The target was a CobW C-terminal domain-containing protein from Mycobacteriales.

Target sequence (possibly a single domain): MTFTAERPFHPERLEAALAQLQRLLRSKGFFWLASRPDLAAIWSQAGPNLTFEAGAYWSALDMPPGQELVFIGIKLDRPHVRDLLNSALLTDVELDAGPQAWLRYPDPFPHWGAAHEHA

Starting antibody Fv (heavy H: and light L:, each numbered sequentially): VH: EVQLQQSGPGLVKPSQTLSLTCAISGDSISTRGSLGNWIRQSPSRGLEWLGRTNFSYRGDNDYAVSVKSRITINPDTSKNQFSLQLNSVTPEDTAVYYCARARMRLRLGHLVQKTDVWGQGTMVTVSS VL: QAVVTQPASVSGSPGQSITISCTGTSSDVEDLEYGSWYQQHPGKAPKLIIYEGSKRPSGISYRFSGSKSGNTASLTISGLQAEDEANYYCSSDVGIISFGGGTKVTVL

A model of the two together, with the target as the first chain:
């Protein structure tokens, strides 16, 4: 299953969505977190271990900010996973509020290491 | 229409420095995600990537291990150009040298290059 | 840097389909997932024909297609034409660029 979107995740809603995802999934890709709006983050899951890392600044990439995530699992409930991830995306109102508003969202995730700066 | 035009000498003596310049027209090198690559080709080694510069982040260069001690790639954003310097050349550095523009993209979690425009090539002979 | 392997030559008759393989020596099959293919005619610069595994730049014929299975990327040229006679190179583009040794295509 592939999930794509062109708006960032809300940090608290993403955390809640992660709590409902199956732990035996494999998943990978990149995502955009509203509370860390300048960074493309790397999503890597193998079995029970899910890690997030700083990838690159969006300004160093020939693409708009967004998500590209692949989920692989036995008996994967694709509509449920899609609904969880969609519910974590910013709404139209939140998106229109802009990065200054987003930076004030509570961010439950640990600090990531240094971003990869080379393109 | 993006074009790359190469310039520089075609004959270099051993132990000297090879210097080539690549000029870009039809696009700015400051366009986000743009990279400048240097690649060479010889009958014995085929296509060989030498290195790149990231126009978005000054000093964020990567070089092939085989030439890392001898190579410098410099952007010049004011001239919409980038250059190659290869020091201490030997006859084994004889090749056709290409510059190429790439765009950096992110796929699933990998930084991936799209090398979409190449210069015309410069035959460089290293000989006494 | 990754090592990628291509056959030295492939031949076909006009109108046939041919396939050129590109095999990585690493167990990391993702290195070739988003690789590229280049066409080079004698005396000319390489030309990008496939990028990110299967995408065609604007102006590249639909006769050229890229695919991947396991640790092997493939370029297929359908409806082979005389002008397709050239050298073809694959590359791994993840991080740095690693080129294959090239495949000479001969149109019989």
């Amino acid at each position: 299953m592939t999930f794509t979107a062109e708006r960032p995740f809300h940090p608290e809603r993403l955390e809640a969505a992660l709590a409902q995802l199956q732990r035996l999934l494999r998943s990978k890709g990149f995502f955009w977190l509203a509370s860390r709006p300048d960074l493309a983050a790397i999503w890597s899951q193998a079995g029970p271990n899910l890690t997030f890392e700083a990838g690159a600044y969006w300004s160093a990439l020939d693409m708009p900010p967004g998500q590209e995530l692949v989920f692989i699992g036995i008996k994967l409930d694709r509509p449920h996973v899609r609904d969880l991830l969609n519910s974590a995306l910013l709404t139209d109102v939140e998106l229109d509020a802009g990065p200054q508003a987003w930076l004030r969202y509570p961010d439950p995730f640990p600090h990531w290491g240094a971003a990869h700066e080379h393109a | 229409e993006v074009q790359l035009q190469q310039s520089g000498p075609g004959l270099v003596k051993p132990s000297q420095t090879l210097s080539l310049t690549c000029a870009i027209s039809g696009d700015s090198i400051s366009t986000r995600g743009s990279l400048g690559n240097w690649i060479r080709q010889s009958p014995s080694r085929g296509l060989e990537w030498l290195g790149r510069t990231n126009f978005s982040y000054r000093g964020d260069n990567d070089y092939a291990v085989s030439v890392k001690s001898r190579i410098t790639i410099n952007p010049d954003t004011s001239k919409n150009q980038f250059s190659l310097q290869l020091n201490s050349v030997t006859p084994e550095d004889t090749a056709v040298y290409y510059c190429a523009r790439a765009r950096m993209r992110l796929r699933l979690g990998h930084l991936v290059q799209k090398t979409d425009v190449w210069g015309q090539g410069t035959m460089v002979t290293v000989s006494s | 840097q990754a090592v990628v392997t291509q056959p030295a030559s492939v031949s076909g008759s006009p109108g046939q389909s041919i396939t050129i393989s590109c095999t990585g020596t690493s167990s990391d099959v993702e290195d070739l997932e988003y690789g590229s293919w280049y066409q080079q005619h004698p005396g000319k610069a390489p030309k990008l024909i496939i990028y990110e595994g299967s995408k065609r730049p604007s102006g590249i014929s639909y006769r050229f297609s890229g695919s991947k299975s396991g640790n092997t990327a493939s370029l297929t040229i359908s409806g082979l034409q005389a002008e397709d006679e050239a050298n073809y190179y694959c590359s791994s583009d993840v991080g740095i660029i690693s080129f294959g040794g090239g495949t000479k295509v001969t149109v019989l």

All structures and changes in binding described here were computed predictions, not laboratory measurements.

## Mutant 1: H:L108→G

H:L108→G in CDR-H3 improved predicted binding, and this mutant became the current lead. The leucine had rested against target E68 and V70, with a backbone hydrogen bond to E68, whereas glycine only grazed target K28, G29 and E68. Meanwhile, L:E33 gained a salt bridge to target K28. Removing the side chain may have let the surrounding loops settle more favorably.

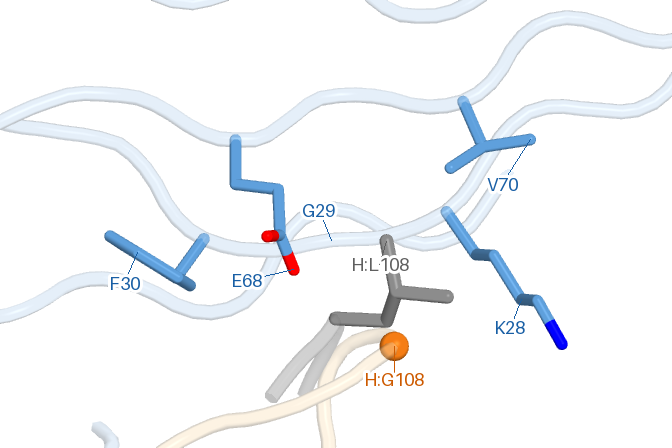
H:L108→G beside target K28, G29, F30, E68 and V70, with the old side chain gray, the new residue orange and the target blue. In every panel, a dashed line is a polar contact in that particular model; a bond that most other predictions lack is treated as absent in the text.

## Mutant 2: H:Y57→P and H:R58→G

With H:Y57→P and H:R58→G in CDR-H2, predicted binding was essentially unchanged, so the lead stayed. Proline gave up the tyrosine's packing against target Y57 and A60, and neither residue at H:58 made lasting contact. New contacts from H:M104 to target A119 and from H:L111 to target H118 may have offset the loss.

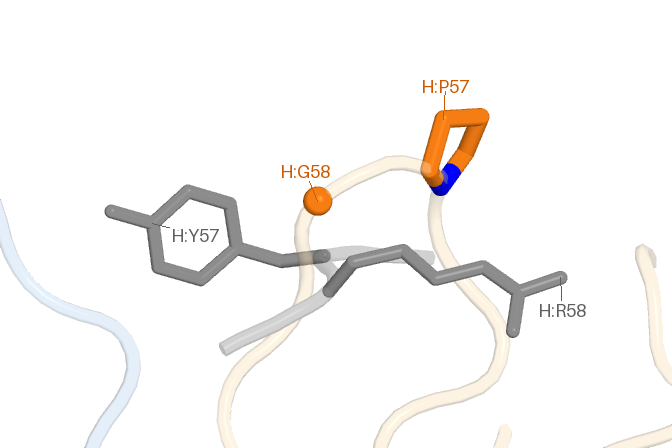
H:Y57→P and H:R58→G, with the old binder overlaid on the new pose and no target residue near enough to draw.

## Mutant 3: H:L106→F and H:G108→A

The CDR-H3 pair H:L106→F and H:G108→A underperformed the lead in silico by a wide margin. Phenylalanine kept the leucine's hydrophobic partners, target F30, I42, L61 and M63, and added A40, while alanine made the same glancing contacts as glycine. These contacts did not explain the drop, although crowding or reduced loop freedom was possible.

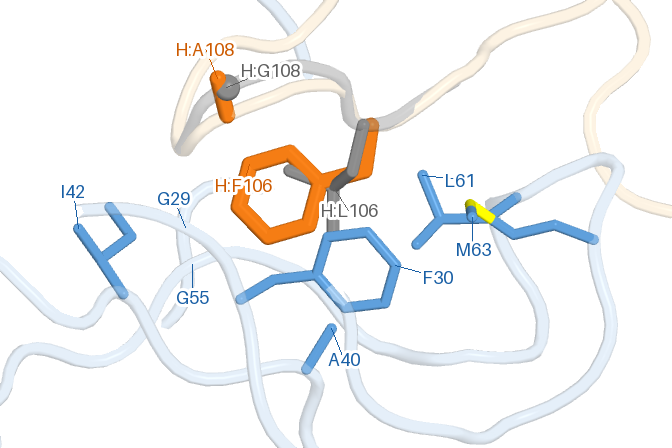
H:L106→F and H:G108→A among target G29, F30, A40, I42, G55, L61 and M63.

## Mutant 4: H:R107→E and H:G108→D

Predicted affinity was much lower with H:R107→E and H:G108→D. The arginine's salt bridge to target E68 disappeared, and glutamate found no stable partner. Aspartate did form a salt bridge with target K28, but placing two negative charges near target E68 probably cost more than that returned.

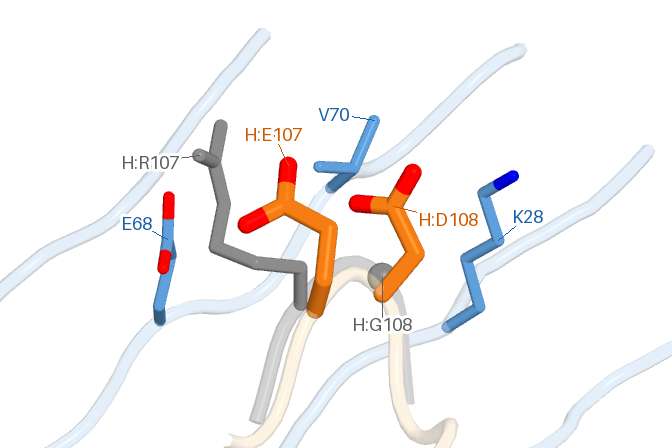
H:R107→E and H:G108→D with target K28, E68 and V70.

## Mutant 5: H:G33→I and H:R105→H

Combining H:G33→I in CDR-H1 with H:R105→H in CDR-H3 made the modelled interaction far weaker. In the lead, the glycine skimmed target S59 through D62, and the arginine held target D62 through a salt bridge and a hydrogen bond to its backbone. The mutant could not be placed reliably, so added bulk at H:33 and lost charge at H:105 remained only possible causes.

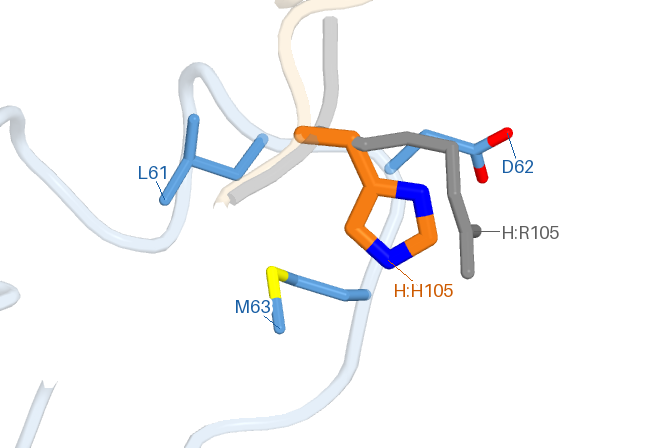
H:R105→H near target L61, D62 and M63.

## Mutant 6: H:R105→L

H:R105→L alone was predicted to bind more weakly than the lead. Leucine still lay against target D62 but made neither of the arginine's polar interactions. The salt bridge from H:R107 to target E68 also vanished, suggesting that H:R105 helped position the rest of the loop.

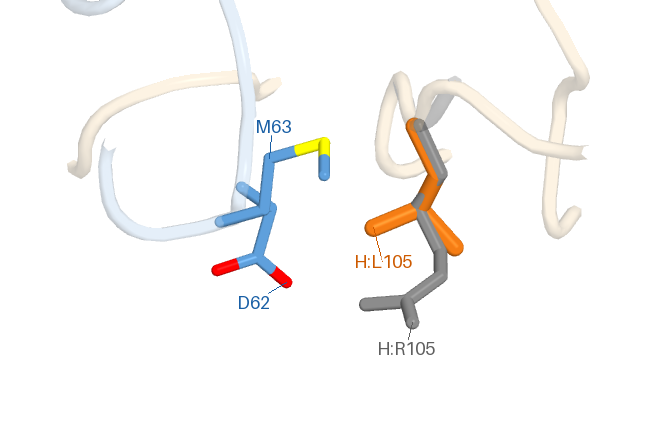
H:R105→L next to target D62 and M63.

## Mutant 7: H:G108→W and L:E30→D

H:G108→W, together with L:E30→D in CDR-L1, reduced predicted binding. Tryptophan spread across target T2, E68, L69 and V70 and made a backbone hydrogen bond to E68. However, the shorter aspartate lost the salt bridge to target K28, as did L:E33. The extra packing apparently did not compensate, though neither mutation could be blamed individually.

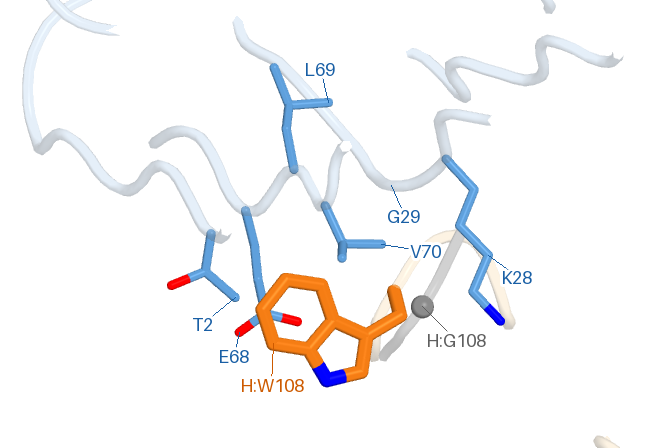
H:G108→W with target T2, K28, G29, E68, L69 and V70.

## Mutant 8: H:G33→N and H:G109→Q

H:G33→N and H:G109→Q gave a far lower predicted affinity. Both glycines had lightly brushed the target, H:G33 along S59 through D62 and H:G109, in CDR-H3, at G29 and I42. Polar amides may have fitted poorly so close to the surface, but the mutant's binding pose was too uncertain to tell.

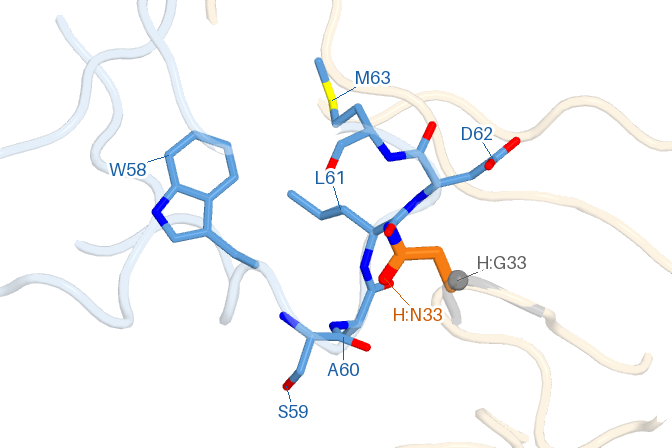
H:G33→N, overlaid on the earlier design's pose, beside target W58 through M63.

## Mutant 9: H:D60→K

The CDR-H2 charge reversal H:D60→K performed about as well as the lead in silico and was not kept. Neither side chain engaged the target consistently, which probably explained why charge mattered little here.

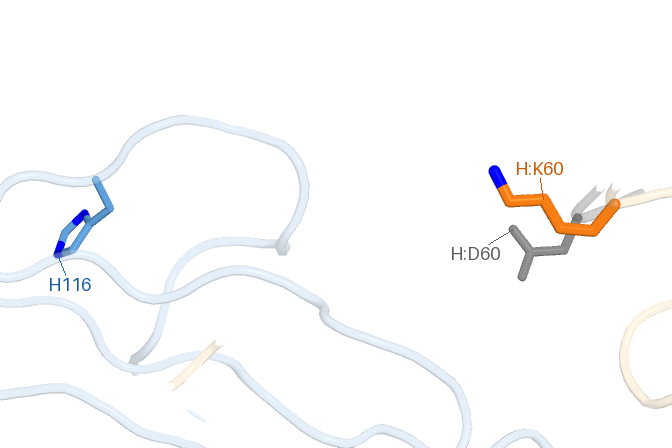
H:D60→K near target H116.

## Mutant 10: H:R32→I and H:R105→S

Predicted binding was sharply reduced by H:R32→I and H:R105→S. From CDR-H1, H:R32 had hydrogen bonded to the backbone of target W58, L61 and M63, while H:R105 had gripped target D62. No dependable pose emerged for the mutant. Isoleucine's side chain cannot donate hydrogen bonds and serine is short and neutral, so two anchors were plausibly lost together.

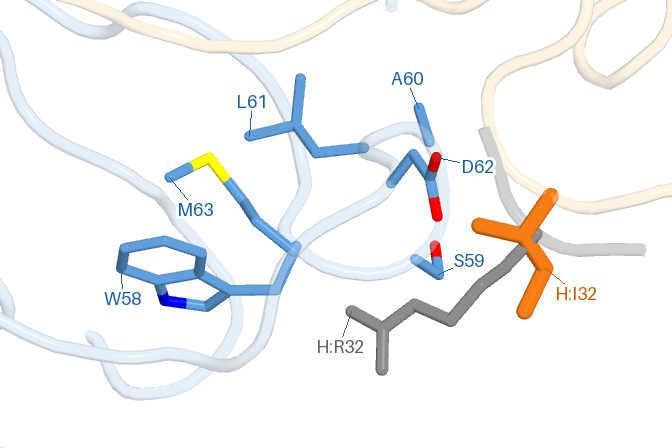
H:R32→I alongside target W58 through M63.

## Mutant 11: H:R58→G

On its own, H:R58→G left predicted affinity about level, and the lead was retained. Neither arginine nor glycine had a lasting target contact, so this side chain seemed dispensable. Neighboring H:Y57 gained a hydrogen bond to the backbone of target Y57, without evident benefit.

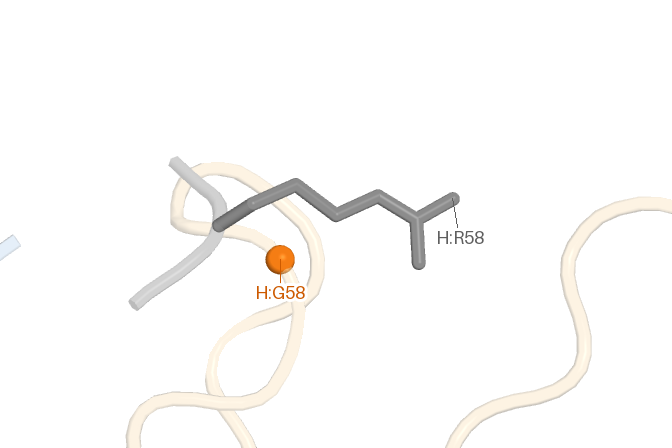
H:R58→G, with no target residue close enough to show.

## Mutant 12: H:G33→K and H:G108→N

The modelled interaction got weaker with H:G33→K and H:G108→N. Where the glycines had made only faint contact, lysine pressed against target L61 and D62, and asparagine against target K28. But H:R32 lost its hydrogen bonds to the backbone of target W58, L61 and M63. The lysine may have displaced its neighbor, although the asparagine could also have contributed.

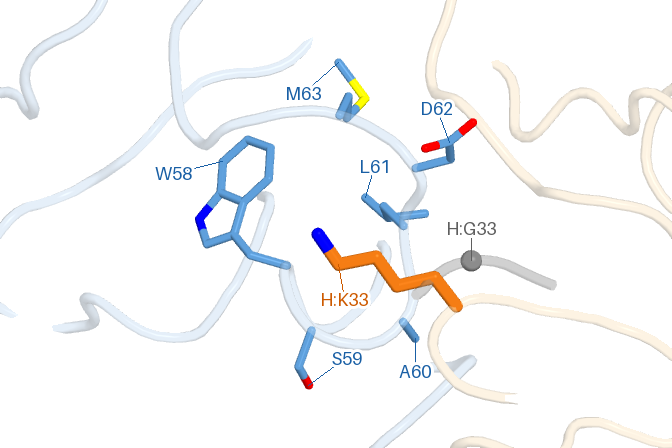
H:G33→K beside target W58 through M63.

## Mutant 13: H:L111→H

H:L111→H in CDR-H3 made no clear difference to predicted binding and was not carried forward. Leucine had only skirted target G55, A56, L61 and H116. Histidine contacted target G55 and A119 and hydrogen bonded to the backbone of A56, a gain perhaps cancelled by the cost of stripping water from a polar ring.

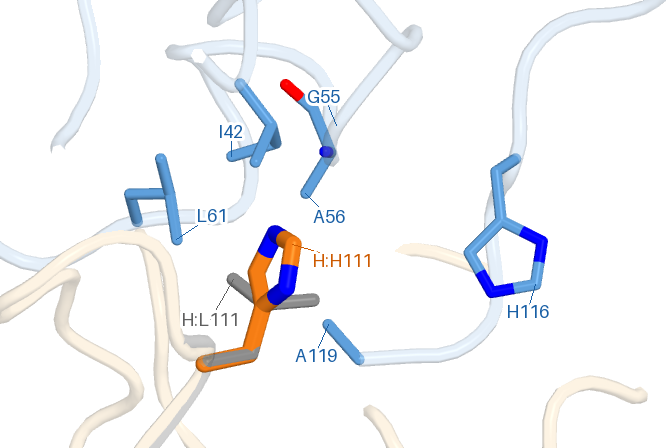
H:L111→H among target I42, G55, A56, L61, H116 and A119.

## Mutant 14: H:S56→A and H:M104→L

The mutant carrying H:S56→A in CDR-H2 and H:M104→L in CDR-H3 roughly matched the lead in silico and did not replace it. Alanine lost only marginal contacts with target S59 and A60. Leucine preserved methionine's packing against target L61 and its backbone-to-backbone hydrogen bond with target D62, as expected of a conservative swap.

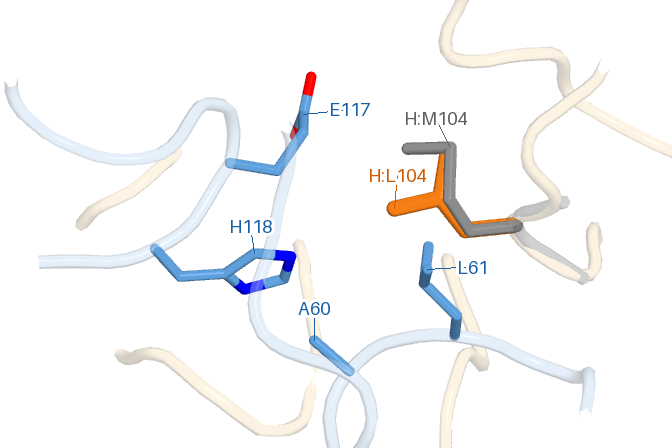
H:M104→L with target A60, L61, E117 and H118.

## Mutant 15: H:S34→R and H:G109→I

With H:S34→R in CDR-H1 and H:G109→I, the antibody was predicted to bind more tightly, and it became the current lead. Serine had lacked a steady partner, whereas arginine formed a salt bridge with target D62. Isoleucine turned glycine's light touch on target G29 and I42 into nonpolar packing. Either gain, or both, may have outweighed the lost salt bridges from H:R105 to target D62 and from L:E33 to target K28.

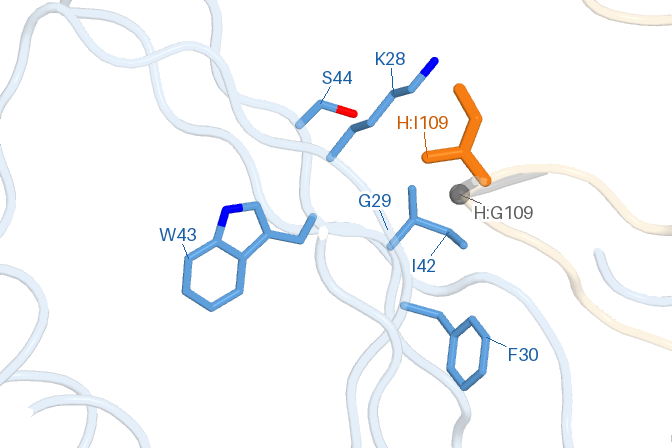
H:G109→I with target K28, G29, F30, I42, W43 and S44.

## What the predictions favored

The best design was mutant 15, carrying H:S34→R, H:L108→G and H:G109→I. Its predicted affinity was higher than the starting antibody's, and its interface was modelled with moderate confidence.

Final sequence: VH: EVQLQQSGPGLVKPSQTLSLTCAISGDSISTRGRLGNWIRQSPSRGLEWLGRTNFSYRGDNDYAVSVKSRITINPDTSKNQFSLQLNSVTPEDTAVYYCARARMRLRGIHLVQKTDVWGQGTMVTVSS VL: QAVVTQPASVSGSPGQSITISCTGTSSDVEDLEYGSWYQQHPGKAPKLIIYEGSKRPSGISYRFSGSKSGNTASLTISGLQAEDEANYYCSSDVGIISFGGGTKVTVL

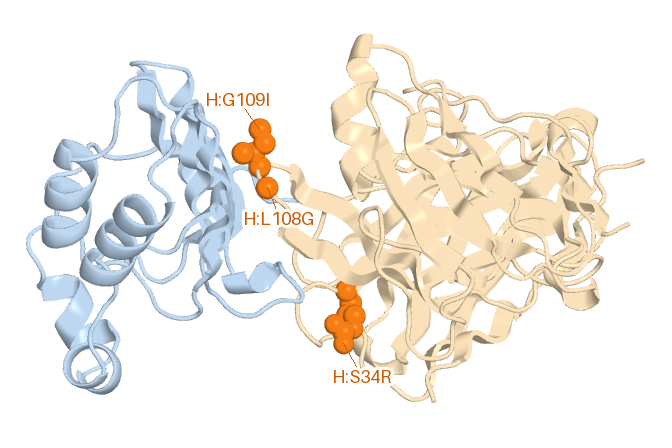
The final complex, with the target pale blue, the binder pale orange and side chains that differ from the start as orange spheres.

The predictions favored arginines facing the target's acidic residues and exposed backbone. Target D62 was the hub, forming salt bridges with H:R34 and H:R103, and hydrogen bonds through its backbone with H:M104 and H:R105. H:R32 bonded to the backbone of target L61 and M63, while H:R107 paired with target E68.

They also favored aliphatic side chains on the hydrophobic patch, with H:L106 against target F30, I42, L61 and M63, and H:I109 against target G29 and I42. Glycine was preferred to leucine at H:108 and looked safest at H:33. Positions H:56, H:57, H:58, H:60, H:104 and H:111 tolerated the substitutions tried, without benefit.

The predictions argued against replacing H:R105. Less certainly, because these changes came only in pairs, they disfavored removing H:R32, putting acids at H:107 and H:108, enlarging H:G33, H:L106 or H:G108, placing glutamine at H:109, and shortening L:E30.